Sequence changes in a minibinder for a terpene synthase family protein from Nocardia

The target is a terpene synthase family protein from Nocardia, and the sequence used here may be one domain of it.

Target sequence: MLAIAFAELWDRLCRGRSAAWRESVRGEIRDWLWTYYTESVGRLSGNLPDLETYRAHRRDGVALYVFLDISELAEGVDLSAAIRHLPSMRSLRAAAVEHMGLFNDVLSVASDEASGYLYNSVLLAQYHHGHDRAQARQLVNGMLSDCVSRMTEAIERLPTELDDAGITGRDRADALATAANYTVYVRANHDYHYQAARYTSAPAEALEHGLPLT

The starting binder, a minibinder of 69 residues, is the first baseline: MDYAREFDSILDSNDEETLEEFLRIFFEDFLDQIERAKRRSRRSNPVSLFSVFYDLNYFFSKLIRKLLR

The two are predicted to dock like this:
């Protein structure tokens, strides 16, 4: 019942999208769902990922690659495979979703800890490195700053990569506008967490250090 | 507005028909909002669109984790 209804709704969402867009979203959903399996296995085995493994896991697990693709659809943009595979586009997307996931970790750490959910970068920093809570938050805030730097660098490189690839006209304009929108959604994630009732008691200093852009 | 609290209540009730109807209606509204954004072709409120998706993400995350427990 629910699977049939979802398939119909998914068809409506994807109608008219390029093969490149569909392939991107399909892989991102698969990788997202895989993170639940990986977490379940890790929980049962008692093995918690190190922070670098967790950062990669979190990029997939936050499910926000799918949102970036949907945001392109909402803006009337359908980027080519060539644009999607540019190093700066890949780096920008990865840094953006990583920032959004790690930002949520900082604001959700008390709730995650209380429920025994250990797939949180602040908790993993405490577990693996023996940090107290303040030290762990400081480490994760450093990771958030690194994400901002990676986004800035990627945005600065993108015009040159587009030129080198011979991408001009509407396709070039769409790529640049889309890249700018990814940074807007990092800010939207920040604003969402300030407005959501389940996060309104989060420490103010953590929120200030996580805000990246422009 | 507090869809997360409404969803939690429905999930705690174990009423599968109500849960399916909530998700279908919510997802239909999400798709309609996307189609309206495409048609309007002007600067939209990025927080609104993001928030609707984040709520969907919250719903699916809770469902998947409940099934895996």
């Amino acid at each position: 019942m629910l699977a049939i209804a979802f398939a119909e709704l998914w068809d409506r969402l994807c109608r008219g999208r390029s093969a490149a867009w569909r392939e991107s979203v399909r892989g991102e959903i698969r990788d997202w769902l895989w993170t639940y399996y990986t977490e379940s296995v890790g929980r049962l085995s008692g093995n918690l990922p190190d922070l670098e493994t967790y950062r990669a896991h979190r990029r997939d697990g936050v499910a926000l690659y799918v949102f970036l693709d949907i945001s392109e659809l909402a803006e009337g943009v359908d980027l080519s495979a060539a644009i999607r595979h540019l190093p700066s586009m890949r780096s920008l997307r990865a840094a953006a979703v990583e920032h959004m996931g790690l930002f949520n970790d900082v604001l959700s750490v008390a709730s995650d800890e209380a429920s025994g959910y250990l797939y949180n970068s602040v908790l993993l920093a405490q577990y693996h490195h023996g940090h107290d809570r303040a030290q762990a938050r400081q480490l994760v805030n450093g990771m958030l700053s690194d994400c901002v730097s990676r986004m800035t660098e990627a945005i600065e490189r993108l015009p040159t990569e587009l030129d080198d690839a011979g991408i001009t006209g509407r396709d070039r304009a769409d790529a640049l506008a889309t890249a700018a929108n990814y940074t807007v959604y990092v800010r939207a994630n920040h604003d969402y967490h300030y407005q959501a009732a389940r996060y309104t008691s989060a420490p103010a200093e953590a929120l200030e250090h996580g805000l990246p852009l422009t | 507005m507090d869809y997360a609290r409404e969803f939690d209540s429905i999930l705690d009730s174990n009423d599968e028909e109500t849960l399916e109807e909530f998700l279908r209606i919510f997802f239909e509204d999400f798709l309609d909002q996307i189609e309206r954004a495409k048609r309007r072709s002007r600067r939209s409120n990025p927080v609104s669109l993001f928030s609707v998706f984040y709520d969907l993400n919250y719903f699916f995350s809770k469902l998947i984790r409940k099934l895996l427990r």

The structures and the binding outcomes described here all come from computation; none has been measured.

The first variant carries two swaps in helix 2 of the binder, E20Q and F27M. Following E20Q and F27M, the complex with the target is predicted to be less stable, so the starting design remains the baseline. In that design, E20 packs against M1 and L2 of the target, while F27 packs against the target's F6 and L9. Q20 keeps only a marginal contact with M1. M27 still reaches both F6 and L9, but it is flexible and lacks an aromatic ring, which may make it a poorer match for F6. The two effects cannot be separated.

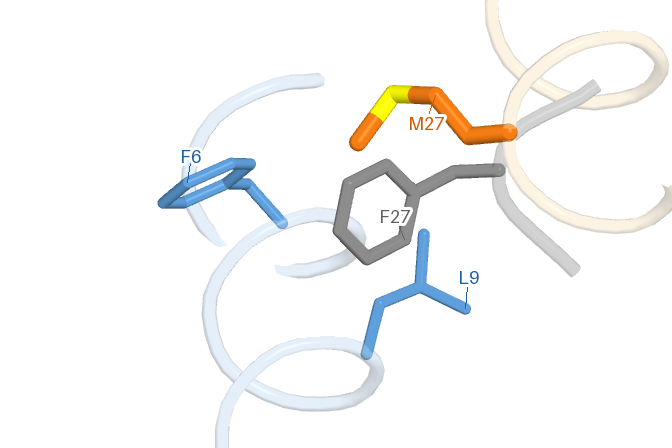
Close-up of F27M, with the old side chain in gray, the new one in orange and the target's F6 and L9 in blue. Only one of the repeated predictions is pictured each time, with dashes for its possible hydrogen bonds; a bond that most other predictions lack is treated as absent in the text.

The next variant combines E28N in helix 2 with R65M in helix 3. If E28N and R65M are engineered into this binder, the target is predicted to find it a far looser partner, and the baseline stands. E28 forms a salt bridge with the target's R12. R65 packs on Y36 and Y117, pairs with the negative charge of E39 and hydrogen-bonds to Y117. With both swaps in place, the model no longer settles on a reliable placement for the binder. Neither new side chain carries a charge, so the loss of both salt bridges is a likely contributor.

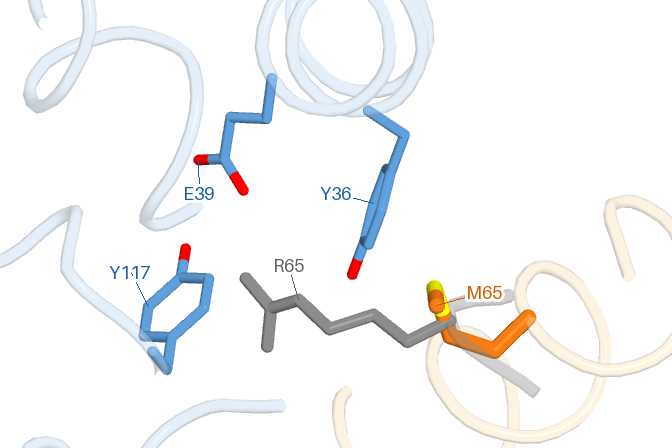
Close-up of R65M, with the target's Y36, E39 and Y117.

F50Y and S61V, both in helix 3, come next. Put simply, F50Y and S61V are predicted to make this binder stick to the target far less tightly, and the baseline is kept. F50 sits among many target residues: L64, F67, M100, Y185, A188, N189 and Y192. S61 packs on Y36. The variant has no dependable modelled pose, so its new contacts cannot be read. Tyrosine adds a polar hydroxyl to a side chain with largely greasy surroundings, which may be costly, though S61V could also be responsible.

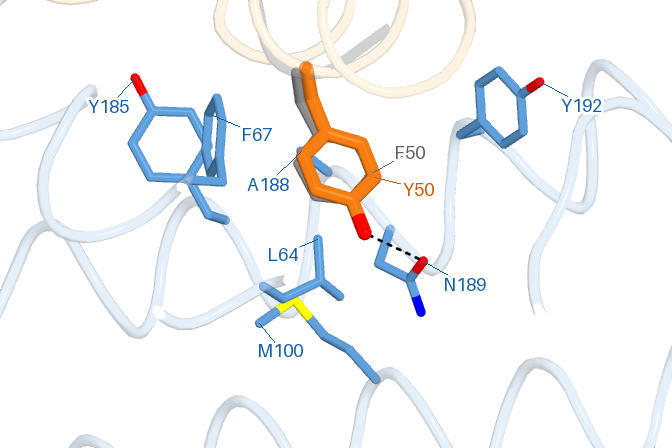
Close-up of F50Y, with the target's L64, F67, M100, Y185, A188, N189 and Y192.

Another variant pairs F30V in helix 2 with L68Q near the end of helix 3. The F30V and L68Q variant looks, in prediction, like a much worse binder than the baseline, which is retained. F30 packs on the target's I70, and L68 packs on its Y36. Both are greasy contacts, and the swaps offer a smaller side chain at one and a polar side chain at the other. That probably weakens the packing, but the binder's position is too uncertain to show which swap matters more.

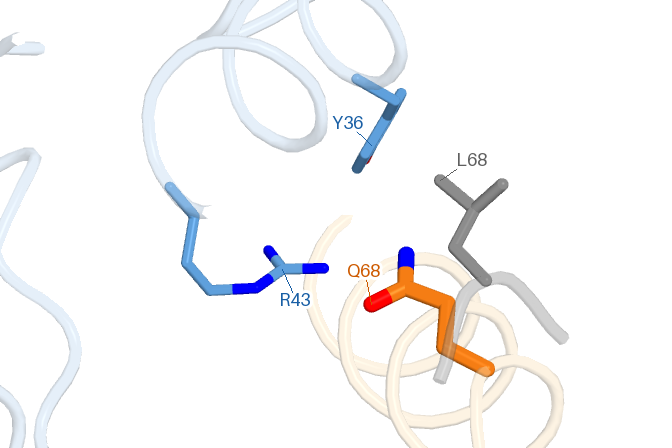
Close-up of L68Q, laid onto the earlier design's pose, with the target's Y36 and R43.

I34Y in helix 2 is then tried with R65V in helix 3. Following I34Y and R65V, the complex with the target is predicted to be much less stable, and the baseline does not change. I34 packs on I70 and A74 of the target, whereas R65 makes the contacts with Y36, E39 and Y117 already described. No trustworthy arrangement of the complex emerges. Tyrosine is considerably larger than isoleucine and may not fit beside I70 and A74, but the simultaneous loss of the arginine leaves the cause open.

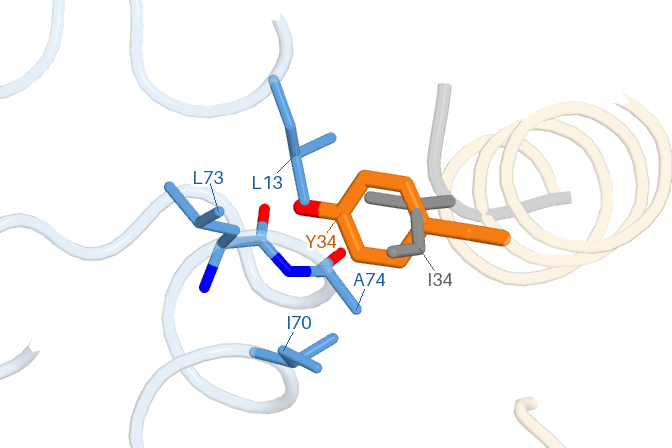
Close-up of I34Y, with the target's L13, I70, L73 and A74.

The following variant has S51D and R65I, both in helix 3. If S51D and R65I are engineered into this binder, the target is predicted to find it a far looser partner; the baseline stays in place. S51 packs on the target's Y192, and R65 again supplies the salt bridge to E39. The predicted complex loses its definition. Isoleucine can be greasy next to the tyrosines but cannot pair with E39, a plausible part of the loss. The contribution of S51D is not isolated.

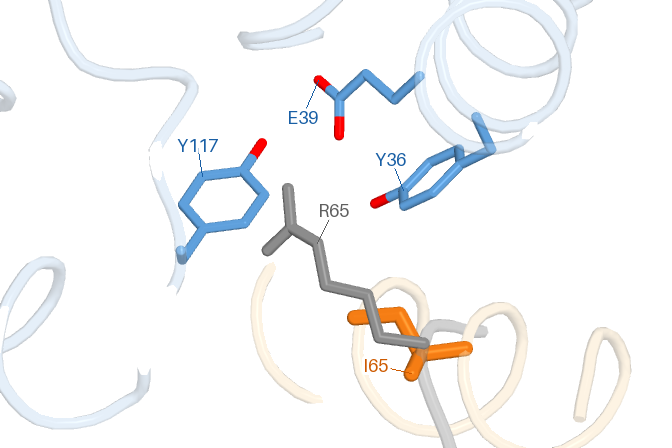
Close-up of R65I, with the target's Y36, E39 and Y117.

S51L and I64V also fall in helix 3. Put simply, S51L and I64V are predicted to make this binder stick to the target far less tightly, so neither is carried forward. S51 touches Y192, while I64 packs on W32 and Y36 of the target. Again, no settled pose is available for comparison. Valine is smaller than isoleucine and may fill less of the space beside W32 and Y36, but the much larger leucine at position 51 is an equally open explanation.

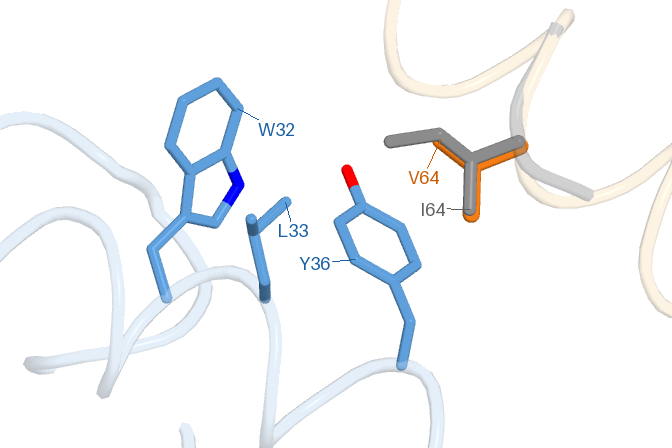
Close-up of I64V, with the target's W32, L33 and Y36.

L31I in helix 2 is combined with F50H in helix 3. The L31I and F50H variant looks, in prediction, like a worse binder than the baseline, which is kept. I31 preserves the packing of L31 on the target's L9 and L13. H50 holds on to F67, Y185, A188, N189 and Y192 and gains hydrogen bonds to the backbone of Y185 and N189, but it gives up L64 and M100. Elsewhere, D55 gains a salt bridge with R198. The polar ring of histidine probably suits this largely greasy site less well than phenylalanine does, even with the added hydrogen bonds.

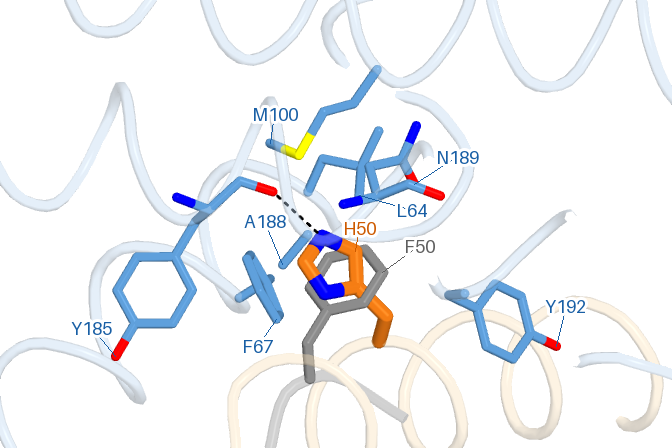
Close-up of F50H, with the target's L64, F67, M100, Y185, A188, N189 and Y192.

I34V in helix 2 is next, together with Y58F in helix 3. Following I34V and Y58F, the complex with the target is predicted to be more stable, and this variant becomes the new baseline. V34 keeps A74, exchanges I70 for L13, and remains greasy while being slightly smaller. F58 no longer has the contact that Y58 makes with R198. F27 now also packs on W10, but E20 loses M1 and E28 loses its salt bridge with R12. These mixed gains and losses do not fully explain the improvement, nor do they show which swap provides it.

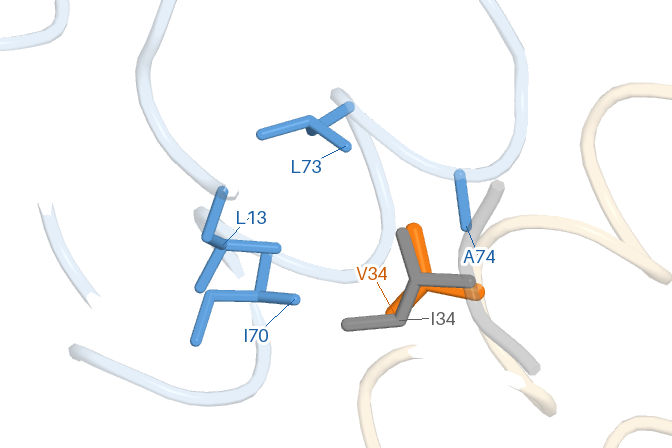
Close-up of I34V, with the target's L13, I70, L73 and A74.

On this new baseline, R42K in a loop is paired with I64F in helix 3. If R42K and I64F are engineered into this binder, the target is predicted to find it an unchanged partner, and the baseline is not replaced. Position 42 has no steady target contact with either residue, and its positive charge is retained. F64 keeps W32 and Y36 and adds L33, while the backbone of L68 gains a hydrogen bond to S40. A larger greasy side chain at position 64 thus appears tolerated, although the extra contacts bring no predicted benefit.

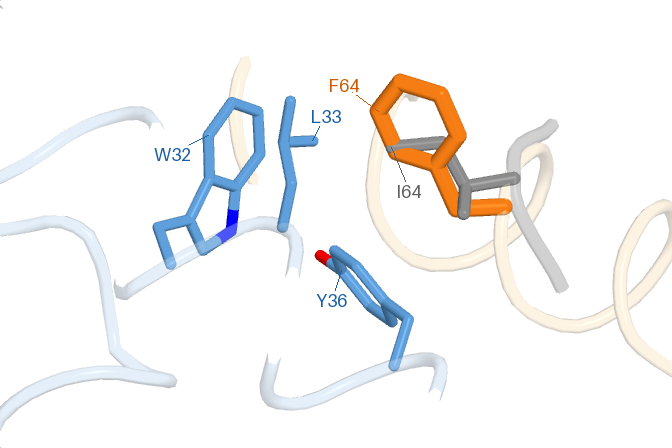
Close-up of I64F, with the target's W32, L33 and Y36.

S51M and N57F, in helix 3, form the next variant. Put simply, S51M and N57F are predicted to make this binder stick to the target far less tightly, and the baseline remains. S51 packs on Y192, and the side chain of N57 hydrogen-bonds to the backbone of V62 in the target. The model gives no firm placement after the swaps. Phenylalanine has no polar side-chain group with which to replace that hydrogen bond, a likely disadvantage, but S51M may contribute as well.

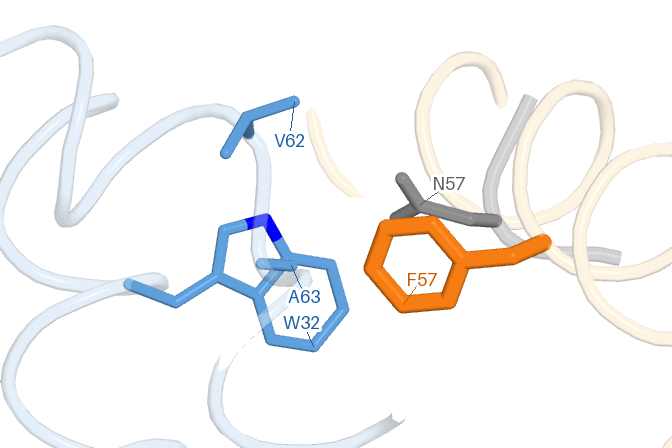
Close-up of N57F, with the target's W32, V62 and A63.

L23A in helix 2 is tested with S61E in helix 3. The L23A and S61E variant looks, in prediction, like a much worse binder than the baseline, which is left as it is. L23 packs on the target's L2 and F6; A23, with its short side chain, has no steady contact with either. S61 packs on and hydrogen-bonds to Y36, whereas E61 only grazes it. New polar contacts, R24 with E8 and S44 with E75, do not make up for this. F27 also loses W10, V34 loses L13 and F53 loses I70. Lost greasy contact is the likeliest common thread.

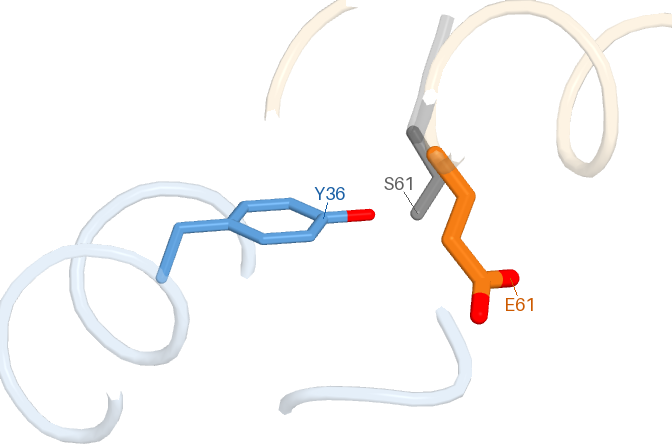
Close-up of S61E, with the target's Y36.

The next variant places E16L and L23V in helix 2. Following E16L and L23V, the complex with the target is predicted to be much less stable, so the baseline is unchanged. Position 16 has no steady target contact before or after its swap. V23 still packs on F6 but loses L2, consistent with its smaller size. E28 gains packing on L9, while V34 loses L13, F50 loses Y192 and F53 loses I70. The shorter reach at position 23 may contribute, but it seems a small change for so large a predicted loss.

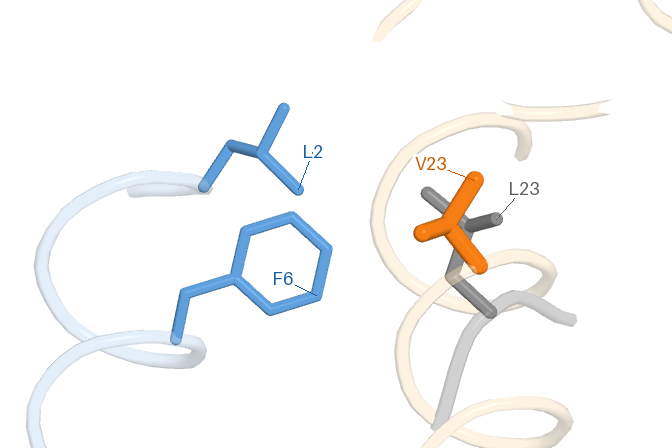
Close-up of L23V, with the target's L2 and F6.

F27M returns, now alongside V34F, also in helix 2. If F27M and V34F are engineered into this binder, the target is predicted to find it a looser partner, and the baseline holds. F27 packs on F6, L9 and W10, but M27 has no steady target contact. F34 gains I70 and L73 and keeps A74, at the expense of L13. L23 also loses F6, and E20 loses L2. The added bulk at position 34 probably does not compensate for the contacts lost around position 27.

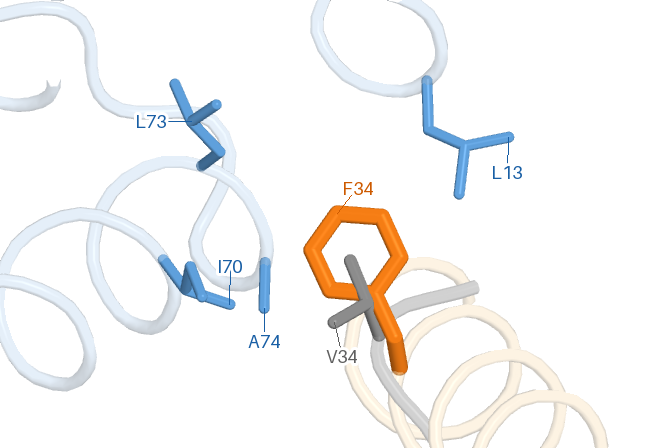
Close-up of V34F, with the target's L13, I70, L73 and A74.

F27V and E28Q are neighbouring swaps in helix 2. Put simply, F27V and E28Q are predicted to make this binder stick to the target far less tightly, and both are set aside. F27 packs on F6, L9 and W10, while E28 makes only slight contact with L9 in this baseline. The variant yields no pose that can be trusted. Valine is much smaller than phenylalanine and has no aromatic ring, so weaker packing at position 27 is a reasonable inference, although E28Q is not ruled out.

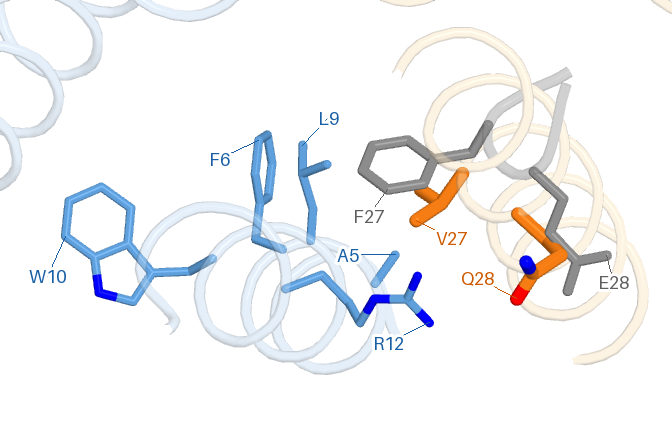
Close-up of F27V and E28Q, with the target's A5, F6, L9, W10 and R12.

S41G in a loop is then joined to N57K in helix 3. The S41G and N57K variant looks, in prediction, like a better binder than the baseline and takes its place. K57 retains the side-chain hydrogen bond to the backbone of V62 and adds packing on V62 and L64, probably through its long carbon chain. G41 comes only lightly into contact with E75. There are losses around A74: V34 and A37 no longer pack on it, and K38 loses a backbone hydrogen bond with it. K57 offers the clearer explanation for the gain, but S41G is not tested separately.

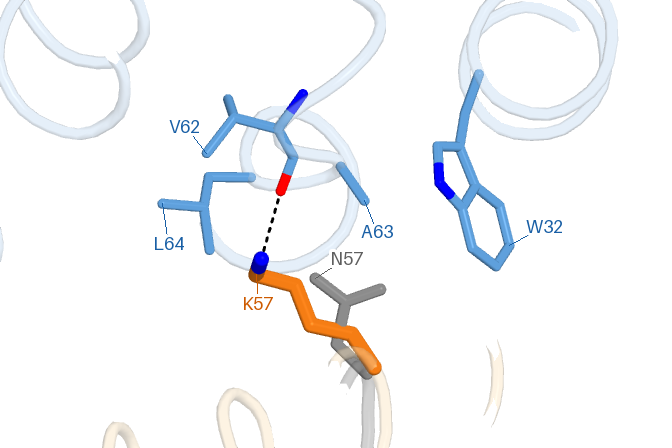
Close-up of N57K, with the target's W32, V62, A63 and L64.

On the updated baseline, F27L is combined with A37L, both in helix 2. Following F27L and A37L, the complex with the target is predicted to be much less stable, and the baseline is retained. L27 loses F6, L9 and W10 and only skims L2. L37 packs on A74, which A37 barely reaches. The binder shifts on the target, L23 loses F6 and L31 loses L13, while E20 gains M1 and Y54 gains a hydrogen bond to H193. Leucine is greasy but not aromatic, which may explain part of the loss at position 27.

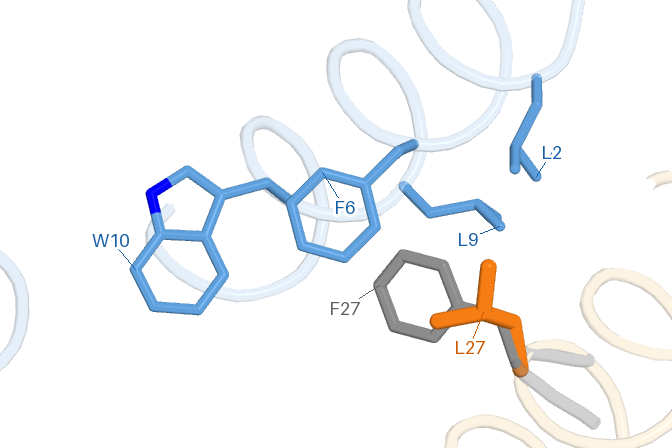
Close-up of F27L, with the target's L2, F6, L9 and W10.

The best design overall is therefore the variant with S41G and N57K added to I34V and Y58F. It is predicted to bind far better than the starting design: MDYAREFDSILDSNDEETLEEFLRIFFEDFLDQVERAKRRGRRSNPVSLFSVFYDLKFFFSKLIRKLLR

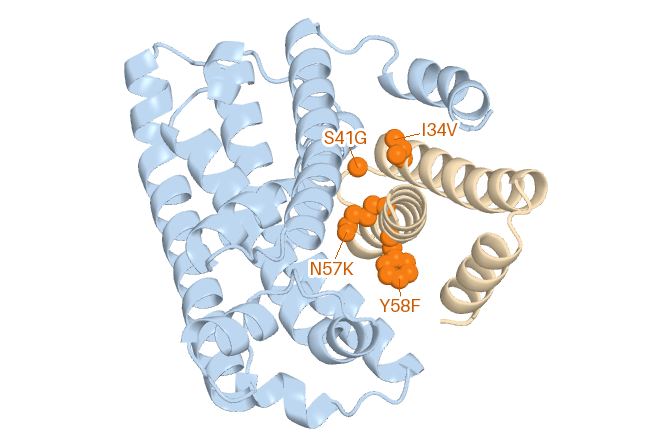
The whole complex, with the target in pale blue, the binder in pale orange and the side chains that differ from the start as orange spheres.

The predictions favor a binder that presents two helices to this target. In helix 2, L23, F27, F30, L31 and V34 form a greasy face against L2, F6, L9, W10, L13 and I70 of the target. Phenylalanine is the favored residue at position 27: methionine, valine and leucine all accompany losses. Leucine is favored over alanine or valine at position 23, and valine appears to suit position 34 better than the much larger tyrosine or phenylalanine.

In helix 3, the predictions favor phenylalanine at position 50, within the pocket lined by L64, F67, M100, Y185, A188 and Y192, over the more polar tyrosine or histidine. They favor arginine at position 65, where it can pair with E39 and pack on Y36 and Y117; every uncharged greasy replacement accompanies a large loss. Position 57 seems to want a side chain that can hydrogen-bond to the backbone of V62, with lysine adding greasy contact. Position 64 accepts isoleucine or phenylalanine, while valine is doubtful. Serine is the safer choice at positions 51 and 61, beside Y192 and Y36. What to avoid, on these predictions, is shrinking the greasy residues of helix 2 that face F6 and L9, placing polar groups at position 50, or giving up the charge at position 65. Because the swaps are tested in pairs, these preferences remain provisional for each single position.